# Substitutions in a minibinder against a PTS EIIB type-2 domain

Target, a PTS EIIB type-2 domain-containing protein: MLKIGTACGSGLGSSFMVQMNIESVLSDLNVSDVEVEHYDLGGADPNAADIWIVGRDLADSASHLGDVRILNSIIDMDELRELITKLCEEKGLI

Starting minibinder, 83 residues: MSKREKLRWVKERLREIAAKYGDDRGQFARTAIKVIERFEAEEDYEKGVELTIDFLRDMLADVSPESVELRRRIREMIAVLEQ

Structure prediction before any mutation:
């Protein structure tokens, strides 16, 4: 079971939005073996997820999380879809 | 306005944005409506308002300065939620 953590924006609202959008993309891809959870970066335990989707504005604070993928815009669905599709291909989920 | 009424009003503004813009801006508005509806179903209006302000502020920071009308709409929704 792959775990994806999101940490975007100044609070939990944007992280939650990104989680819901990731879940939508996974549904479109018929991928069900992935768990997504949103986090406040300040409280994020590196072991809570296998891959982290982190907003550009938080990137400098996220280097300790391990496998971090940067999202430049929370409203750019083309960026998110490409990122998640590539991630699923890398992990053999599609 | 109560928090419930504010969220209902904001959803109508988001529906107008979704109808006006056929690109990522409209898609973001549709996703925002789904978030609000989740908190309405849980009857957690305080959290619904709090999280909606959060993502509207982040959206406002992402939207191009040249998108004057969209930015005005976002600012108006934030102002209502903060009343």
């Amino acid at each position: 079971m792959l775990k994806i953590g999101t940490a975007c924006g100044s609070g939990l609202g944007s992280s939650f939005m990104v989680q819901m959008n990731i879940e939508s993309v996974l549904s479109d891809l018929n991928v069900s073996d992935v768990e997504v959870e949103h986090y406040d970066l300040g409280g994020a335990d590196p072991n809570a997820a296998d891959i982290w989707i982190v907003g550009r504005d938080l990137a400098d604070s996220a280097s300790h999380l391990g496998d971090v993928r940067i999202l430049n815009s929370i409203i750019d669905m083309d960026e998110l879809r490409e990122l998640i599709t590539k991630l699923c291909e890398e992990k053999g989920l599609i | 306005m109560s928090k419930r009424e504010k969220l209902r009003w904001v959803k109508e503004r988001l529906r107008e944005i979704a109808a006006k813009y056929g690109d990522d801006r409209g898609q973001f508005a549709r996703t925002a409506i789904k978030v609000i509806e989740r908190f309405e179903a849980e009857e957690d209006y305080e959290k619904g308002v709090e999280l909606t302000i959060d993502f509207l502020r982040d959206m406002l920071a992402d939207v191009s300065p040249e998108s004057v009308e969209l930015r005005r709409r976002i600012r108006e929704m934030i102002a209502v939620l903060e009343q």

The site on the target ran from a loop at G9, S10 and G11 into a helix bearing L12, G13, S14, F16, M17, M20, N21 and E23. The strand residue H38 lay to one side, and I74, I75 and M77 to the other. All structures and binding outcomes described here were computed, not measured.

The binder faced this largely hydrophobic surface with two helices. From helix 2, D24, Q27 and F28 met the target around I75, while T31, V35, R38 and F39 lay along the stretch from F16 to N21. From helix 3, L51, F55 and D58 covered target L12, G13, S14 and M17. Each candidate was compared with the current lead, the best design up to that point, beginning with the starting sequence.

## Candidate 1: D54->M

D54->M gave a predicted loss in affinity. The aspartate, on binder helix 3, had only grazed target G11, L12 and G13, and the methionine variant could not be placed reliably. Aspartate often pairs with exposed backbone NH groups at the start of a helix, which may explain why it suited this spot better.

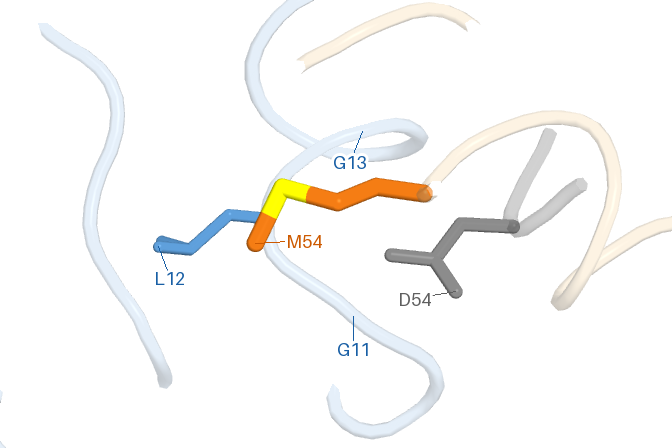
Binder D54->M beside target G11, L12 and G13, with the old side chain in gray, the new one in orange and target residues in blue. Each close-up shows one of several predicted models, with close polar atoms joined by dashes; the text follows the consensus of the predictions, so the two can differ.

## Candidate 2: A32->I

With A32->I, predicted binding was weaker. The alanine on binder helix 2 sat just within reach of target M17, and the substitution left no trustworthy model of the complex. A larger, beta-branched side chain may have been hard to accommodate there.

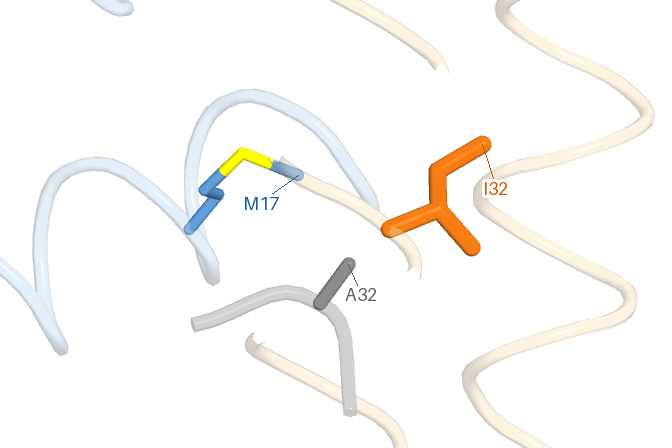
Binder A32->I next to target M17.

## Candidate 3: A32->L

A32->L also lowered predicted affinity. Alanine's faint contact with target M17 again gave way to an uncertain binding arrangement. Leucine suits helices better than isoleucine does, so the shared result suggested that size was the difficulty. A32 stayed.

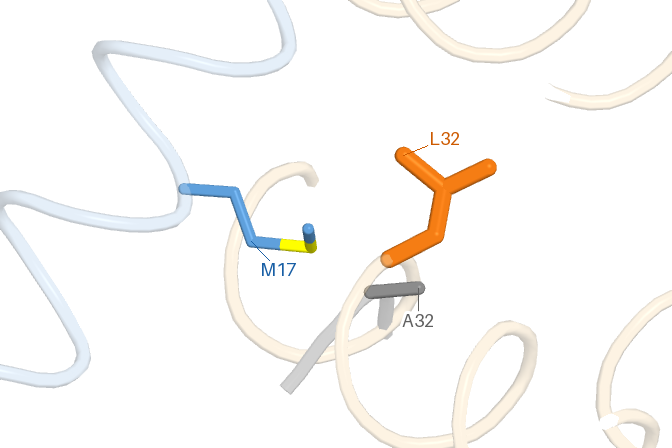
Binder A32->L next to target M17.

## Candidate 4: F55->Y

F55->Y left predicted affinity about the same. Either ring on binder helix 3 rested against target G13 and M17. Elsewhere, binder Q27 gained contact with target I75 and binder L51 with target F16, while binder F28 lost target M17 and I74. Binder D24 also ceased to sit near the like-charged target D76. These shifts may have offset each other, and the current lead was kept.

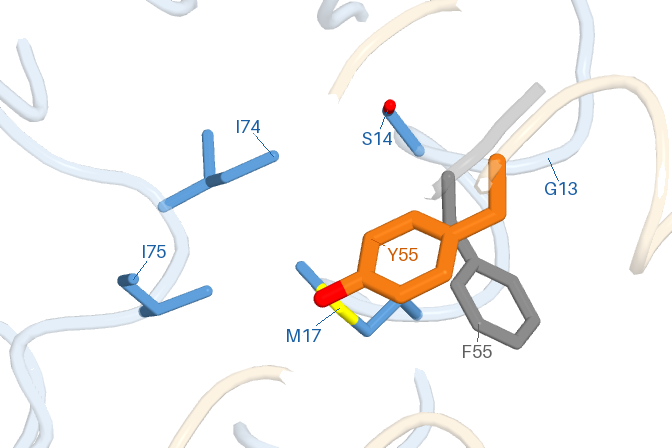
Binder F55->Y with target G13, S14, M17, I74 and I75.

## Candidate 5: F28->Q

The predicted effect of F28->Q was neutral. Phenylalanine on binder helix 2 had lain against target M17, I74 and I75; glutamine kept I75 and formed a hydrogen bond with target N21. The polar contact perhaps made up for the lost packing, but the substitution was not carried forward.

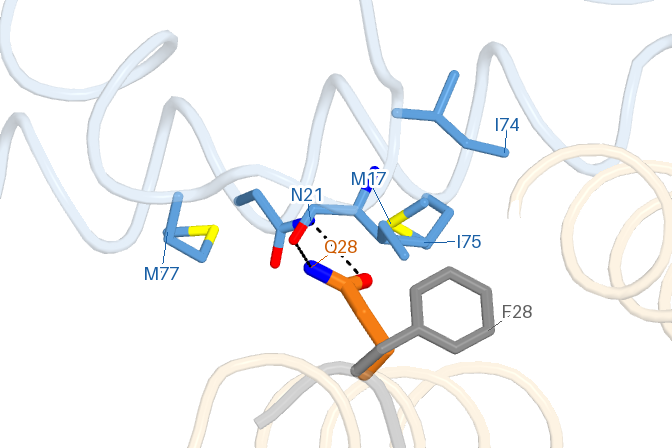
Binder F28->Q among target M17, N21, I74, I75 and M77.

## Candidate 6: D24->G

D24->G made little difference to predicted binding. The aspartate on binder helix 2 touched target I75 but lay near the negative charge of target D76. Glycine removed that charge pairing along with most of the contact, plausibly an even trade. The current lead retained D24.

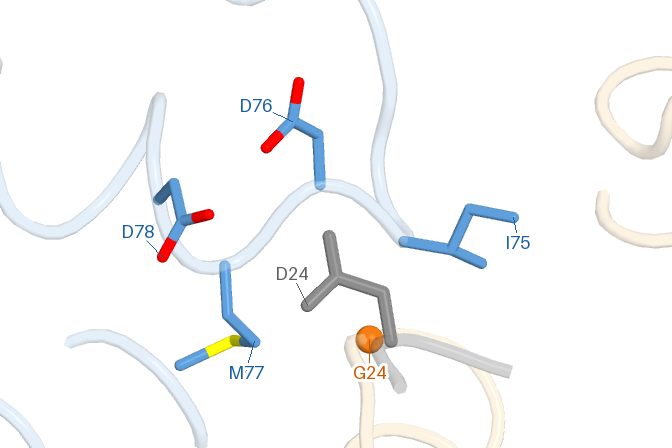
Binder D24->G near target I75, D76, M77 and D78.

## Candidate 7: L51->Y

L51->Y produced a predicted gain. Leucine on binder helix 3 had contacted target L12 and G13. Tyrosine kept both, extended to target F16 and H38, and hydrogen-bonded to H38, although binder F28 lost its contact with target I74. A broad ring with a polar tip seemed well matched to a hydrophobic patch bordered by histidine. This candidate became the current lead.

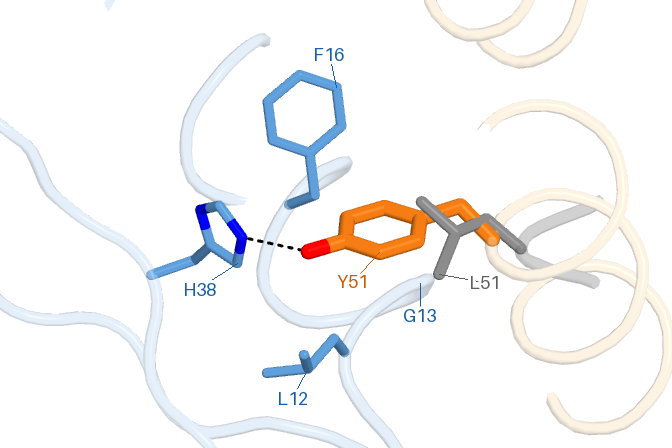
Binder L51->Y with target L12, G13, F16 and H38.

## Candidate 8: V35->K

V35->K was expected to reduce affinity sharply. Valine on binder helix 2 had nestled among target F16, M17 and M20, and with lysine no dependable complex emerged. The likely cost was burying a charge in the hydrophobic middle of the site.

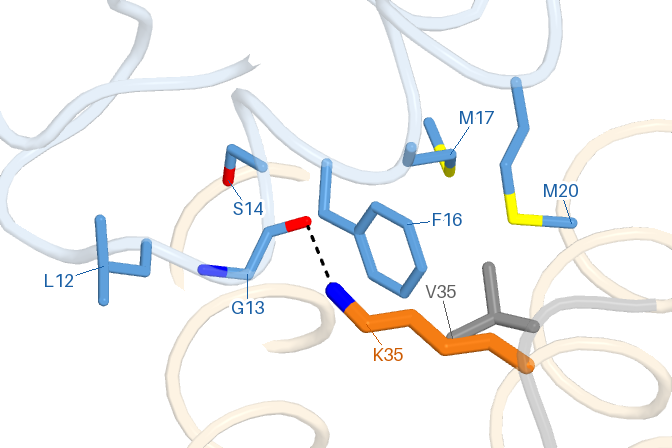
Binder V35->K facing the target helix, including F16, M17 and M20.

## Candidate 9: Y51->I

Predicted affinity was lower with Y51->I. Isoleucine held on to target L12 and G13 but gave up F16 and H38, including the hydrogen bond. A new contact between binder A32 and target M17 evidently did not compensate, supporting the idea that tyrosine's reach mattered.

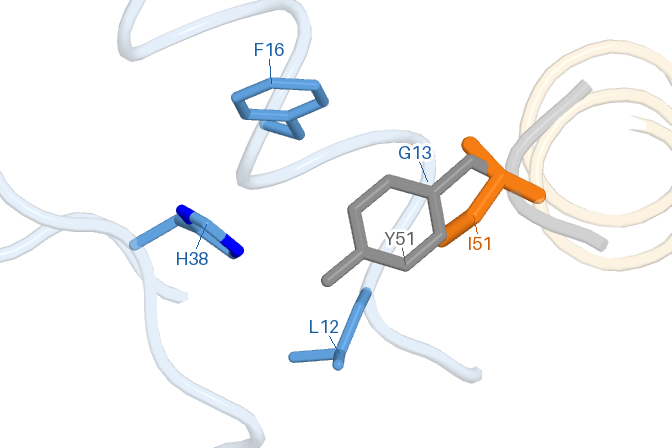
Binder Y51->I with target L12, G13, F16 and H38.

## Candidate 10: T31->L

T31->L brought a large predicted gain. In the current lead, this threonine on binder helix 2 lay against target M17 alone, without the hydrogen bond to target N21 seen in the starting model. Leucine spanned target M17 and I75, and binder Q27 now touched I75 and hydrogen-bonded to its backbone.

The longer nonpolar side chain probably filled space between the target's helix and loop, and leucine's preference for helices may have helped too. The current lead now carried L51->Y + T31->L.

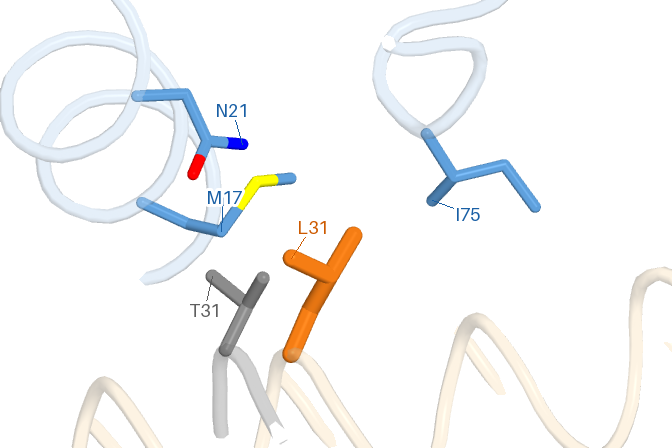
Binder T31->L with target M17, N21 and I75.

## Candidate 11: D54->Y

The predicted effect of D54->Y was strongly negative. Aspartate had skimmed target G11, L12 and G13; tyrosine only brushed the latter two, and binder F55 lost contact with target S14. As with methionine, a bulky uncharged residue seemed a poor replacement for a small acidic one at the start of the target helix.

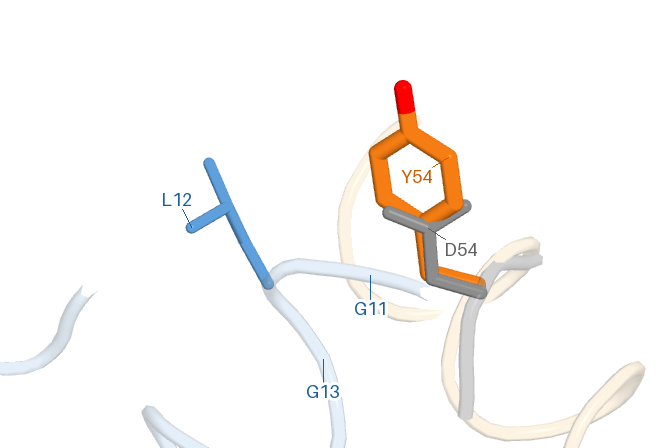
Binder D54->Y beside target G11, L12 and G13.

## Candidate 12: F39->Y

F39->Y weakened predicted binding. Both rings on binder helix 2 leaned on target F16, and the candidate even added contact between binder V35 and target M20, plus a hydrogen bond from binder D54 to the target L12 backbone. The contacts did not explain the loss.

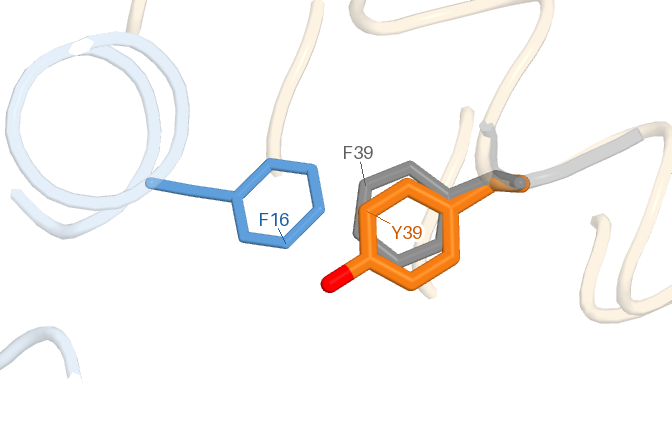
Binder F39->Y next to target F16.

## Candidate 13: K34->N

Predicted affinity was essentially unchanged by K34->N. Lysine and asparagine alike made only glancing contact with target M20, suggesting that this position on binder helix 2 contributed little. K34 remained.

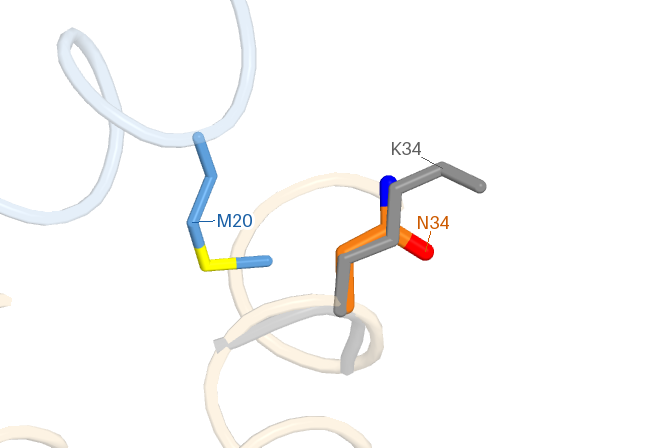
Binder K34->N near target M20.

## Candidate 14: R38->F

R38->F gave neither a clear predicted gain nor a loss. Arginine on binder helix 2 lay across target F16 and M20 and formed a salt bridge with target E23. Phenylalanine preserved the packing without the bridge. Meanwhile, binder V35 lost target F16, and binder D54 gained a hydrogen bond to the target L12 backbone. The salt bridge thus appeared replaceable, though the current lead kept R38.

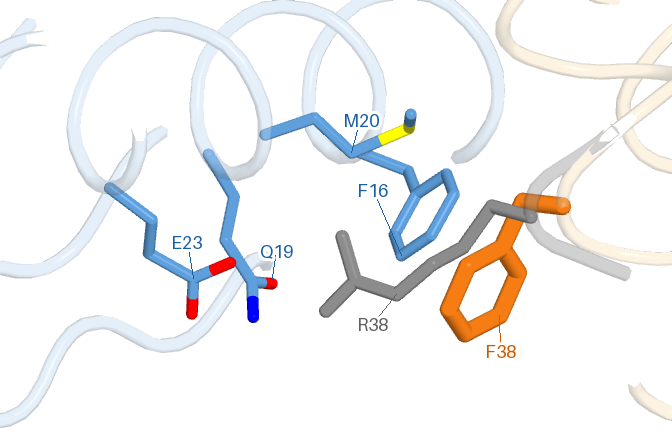
Binder R38->F with target F16, Q19, M20 and E23.

## Candidate 15: Y51->I

Y51->I, now made alongside binder L31, again gave a predicted loss. Isoleucine matched tyrosine's contacts with target L12 and F16 but neither touched nor hydrogen-bonded to target H38. Binder D54 gained a bond to the target L12 backbone, and binder F55 lost target S14. Both isoleucine candidates lacked the H38 interaction, making it the likeliest source of tyrosine's advantage.

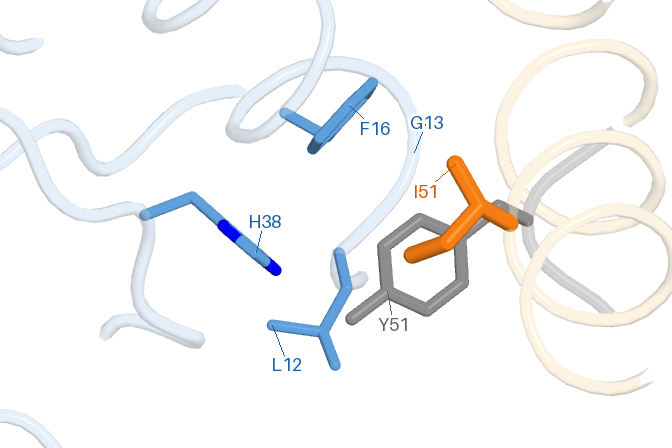
Binder Y51->I beside target L12, G13, F16 and H38.

## Candidate 16: Y51->E

Predicted binding was far weaker with Y51->E. Where tyrosine had engaged target L12, F16 and H38, glutamate scarcely reached them or G13. Binder F55 also lost target S14, and binder D58 lost its hydrogen bond to the target S10 backbone. Glutamate probably fared worse than isoleucine because it sacrificed the hydrophobic packing as well and put a charge beside nonpolar residues.

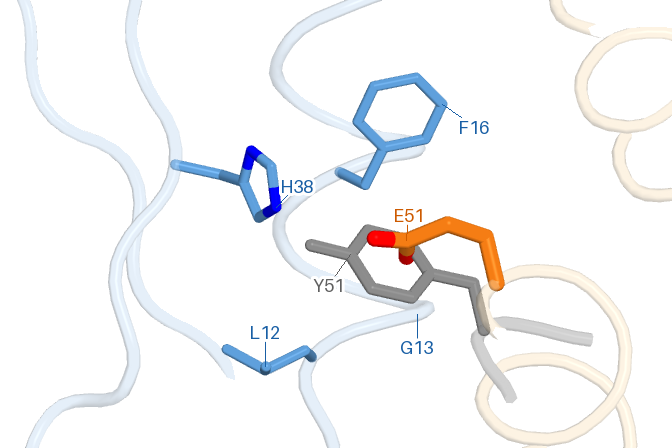
Binder Y51->E with target L12, G13, F16 and H38.

## Candidate 17: F55->I

F55->I raised predicted affinity. Isoleucine on binder helix 3 retained phenylalanine's contacts with target G13 and M17 but not S14. New contacts appeared on helix 2, where binder F28, L31 and V35 met target M17, N21 and M20, respectively.

Since tyrosine had been neutral here in an earlier background, a smaller hydrophobic side chain may have let the two proteins settle together more closely. I55 joined Y51 and L31 in the current lead.

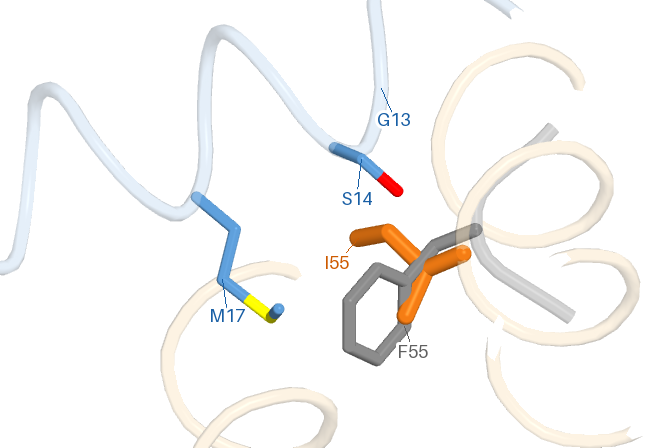
Binder F55->I with target G13, S14 and M17.

## Candidate 18: K34->P

K34->P had no appreciable predicted effect. Either residue lay at the fringe of target M20, while binder L31 exchanged contact with target N21 for M77. Proline usually strains a helix, so this apparent tolerance deserved caution. The substitution was not adopted.

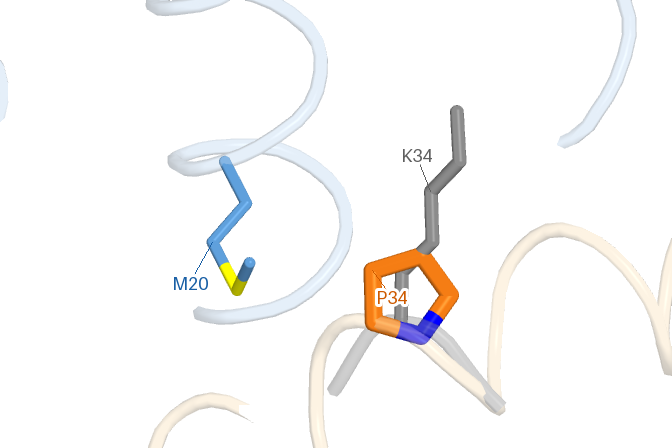
Binder K34->P near target M20.

## The final design

The best design carried T31->L + L51->Y + F55->I. Its predicted binding was far stronger than that of the starting design, and its interface was modelled with confidence.

Final sequence: MSKREKLRWVKERLREIAAKYGDDRGQFARLAIKVIERFEAEEDYEKGVEYTIDILRDMLADVSPESVELRRRIREMIAVLEQ

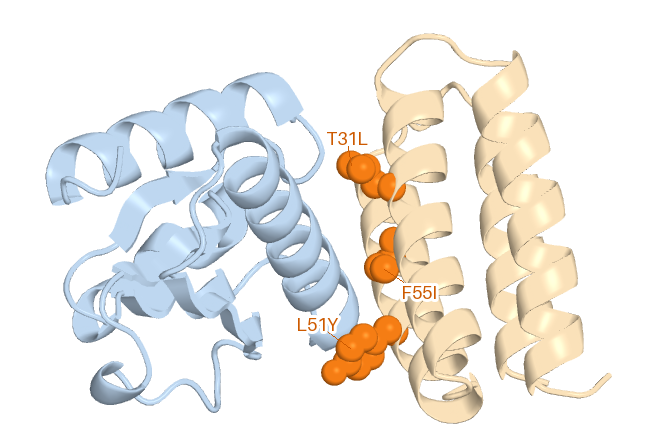
The whole final complex, with the target in pale blue, the binder in pale orange and the side chains of T31->L + L51->Y + F55->I as orange spheres.

## What this target wants from a binder

The predictions favored hydrophobic coverage of target F16, M17, M20 and I75. On the binder, that meant leucine at 31 to span M17 and I75, valine at 35 in the middle of the patch, phenylalanine at 39 against F16, and isoleucine rather than an aromatic ring at 55. At 51 they favored tyrosine, which combined packing against target L12 and F16 with a hydrogen bond to target H38.

Polar contacts bordered this core. In the final model, binder D54 hydrogen-bonded to the backbone of target L12 and G13, binder D58 to target S10 and S14, and binder Q27 to the backbone of target I75, though positions 27 and 58 were never varied. Binder positions 24, 28, 34 and 38 tolerated the substitutions tried without a predicted gain.

The changes to avoid, according to the predictions, were above all lysine at 35 and glutamate at 51, which put charge against hydrophobic surface, and bulky replacements for the aspartate at 54. They also disfavored larger side chains at 32, tyrosine at 39, and a residue at 51 too short to reach target H38.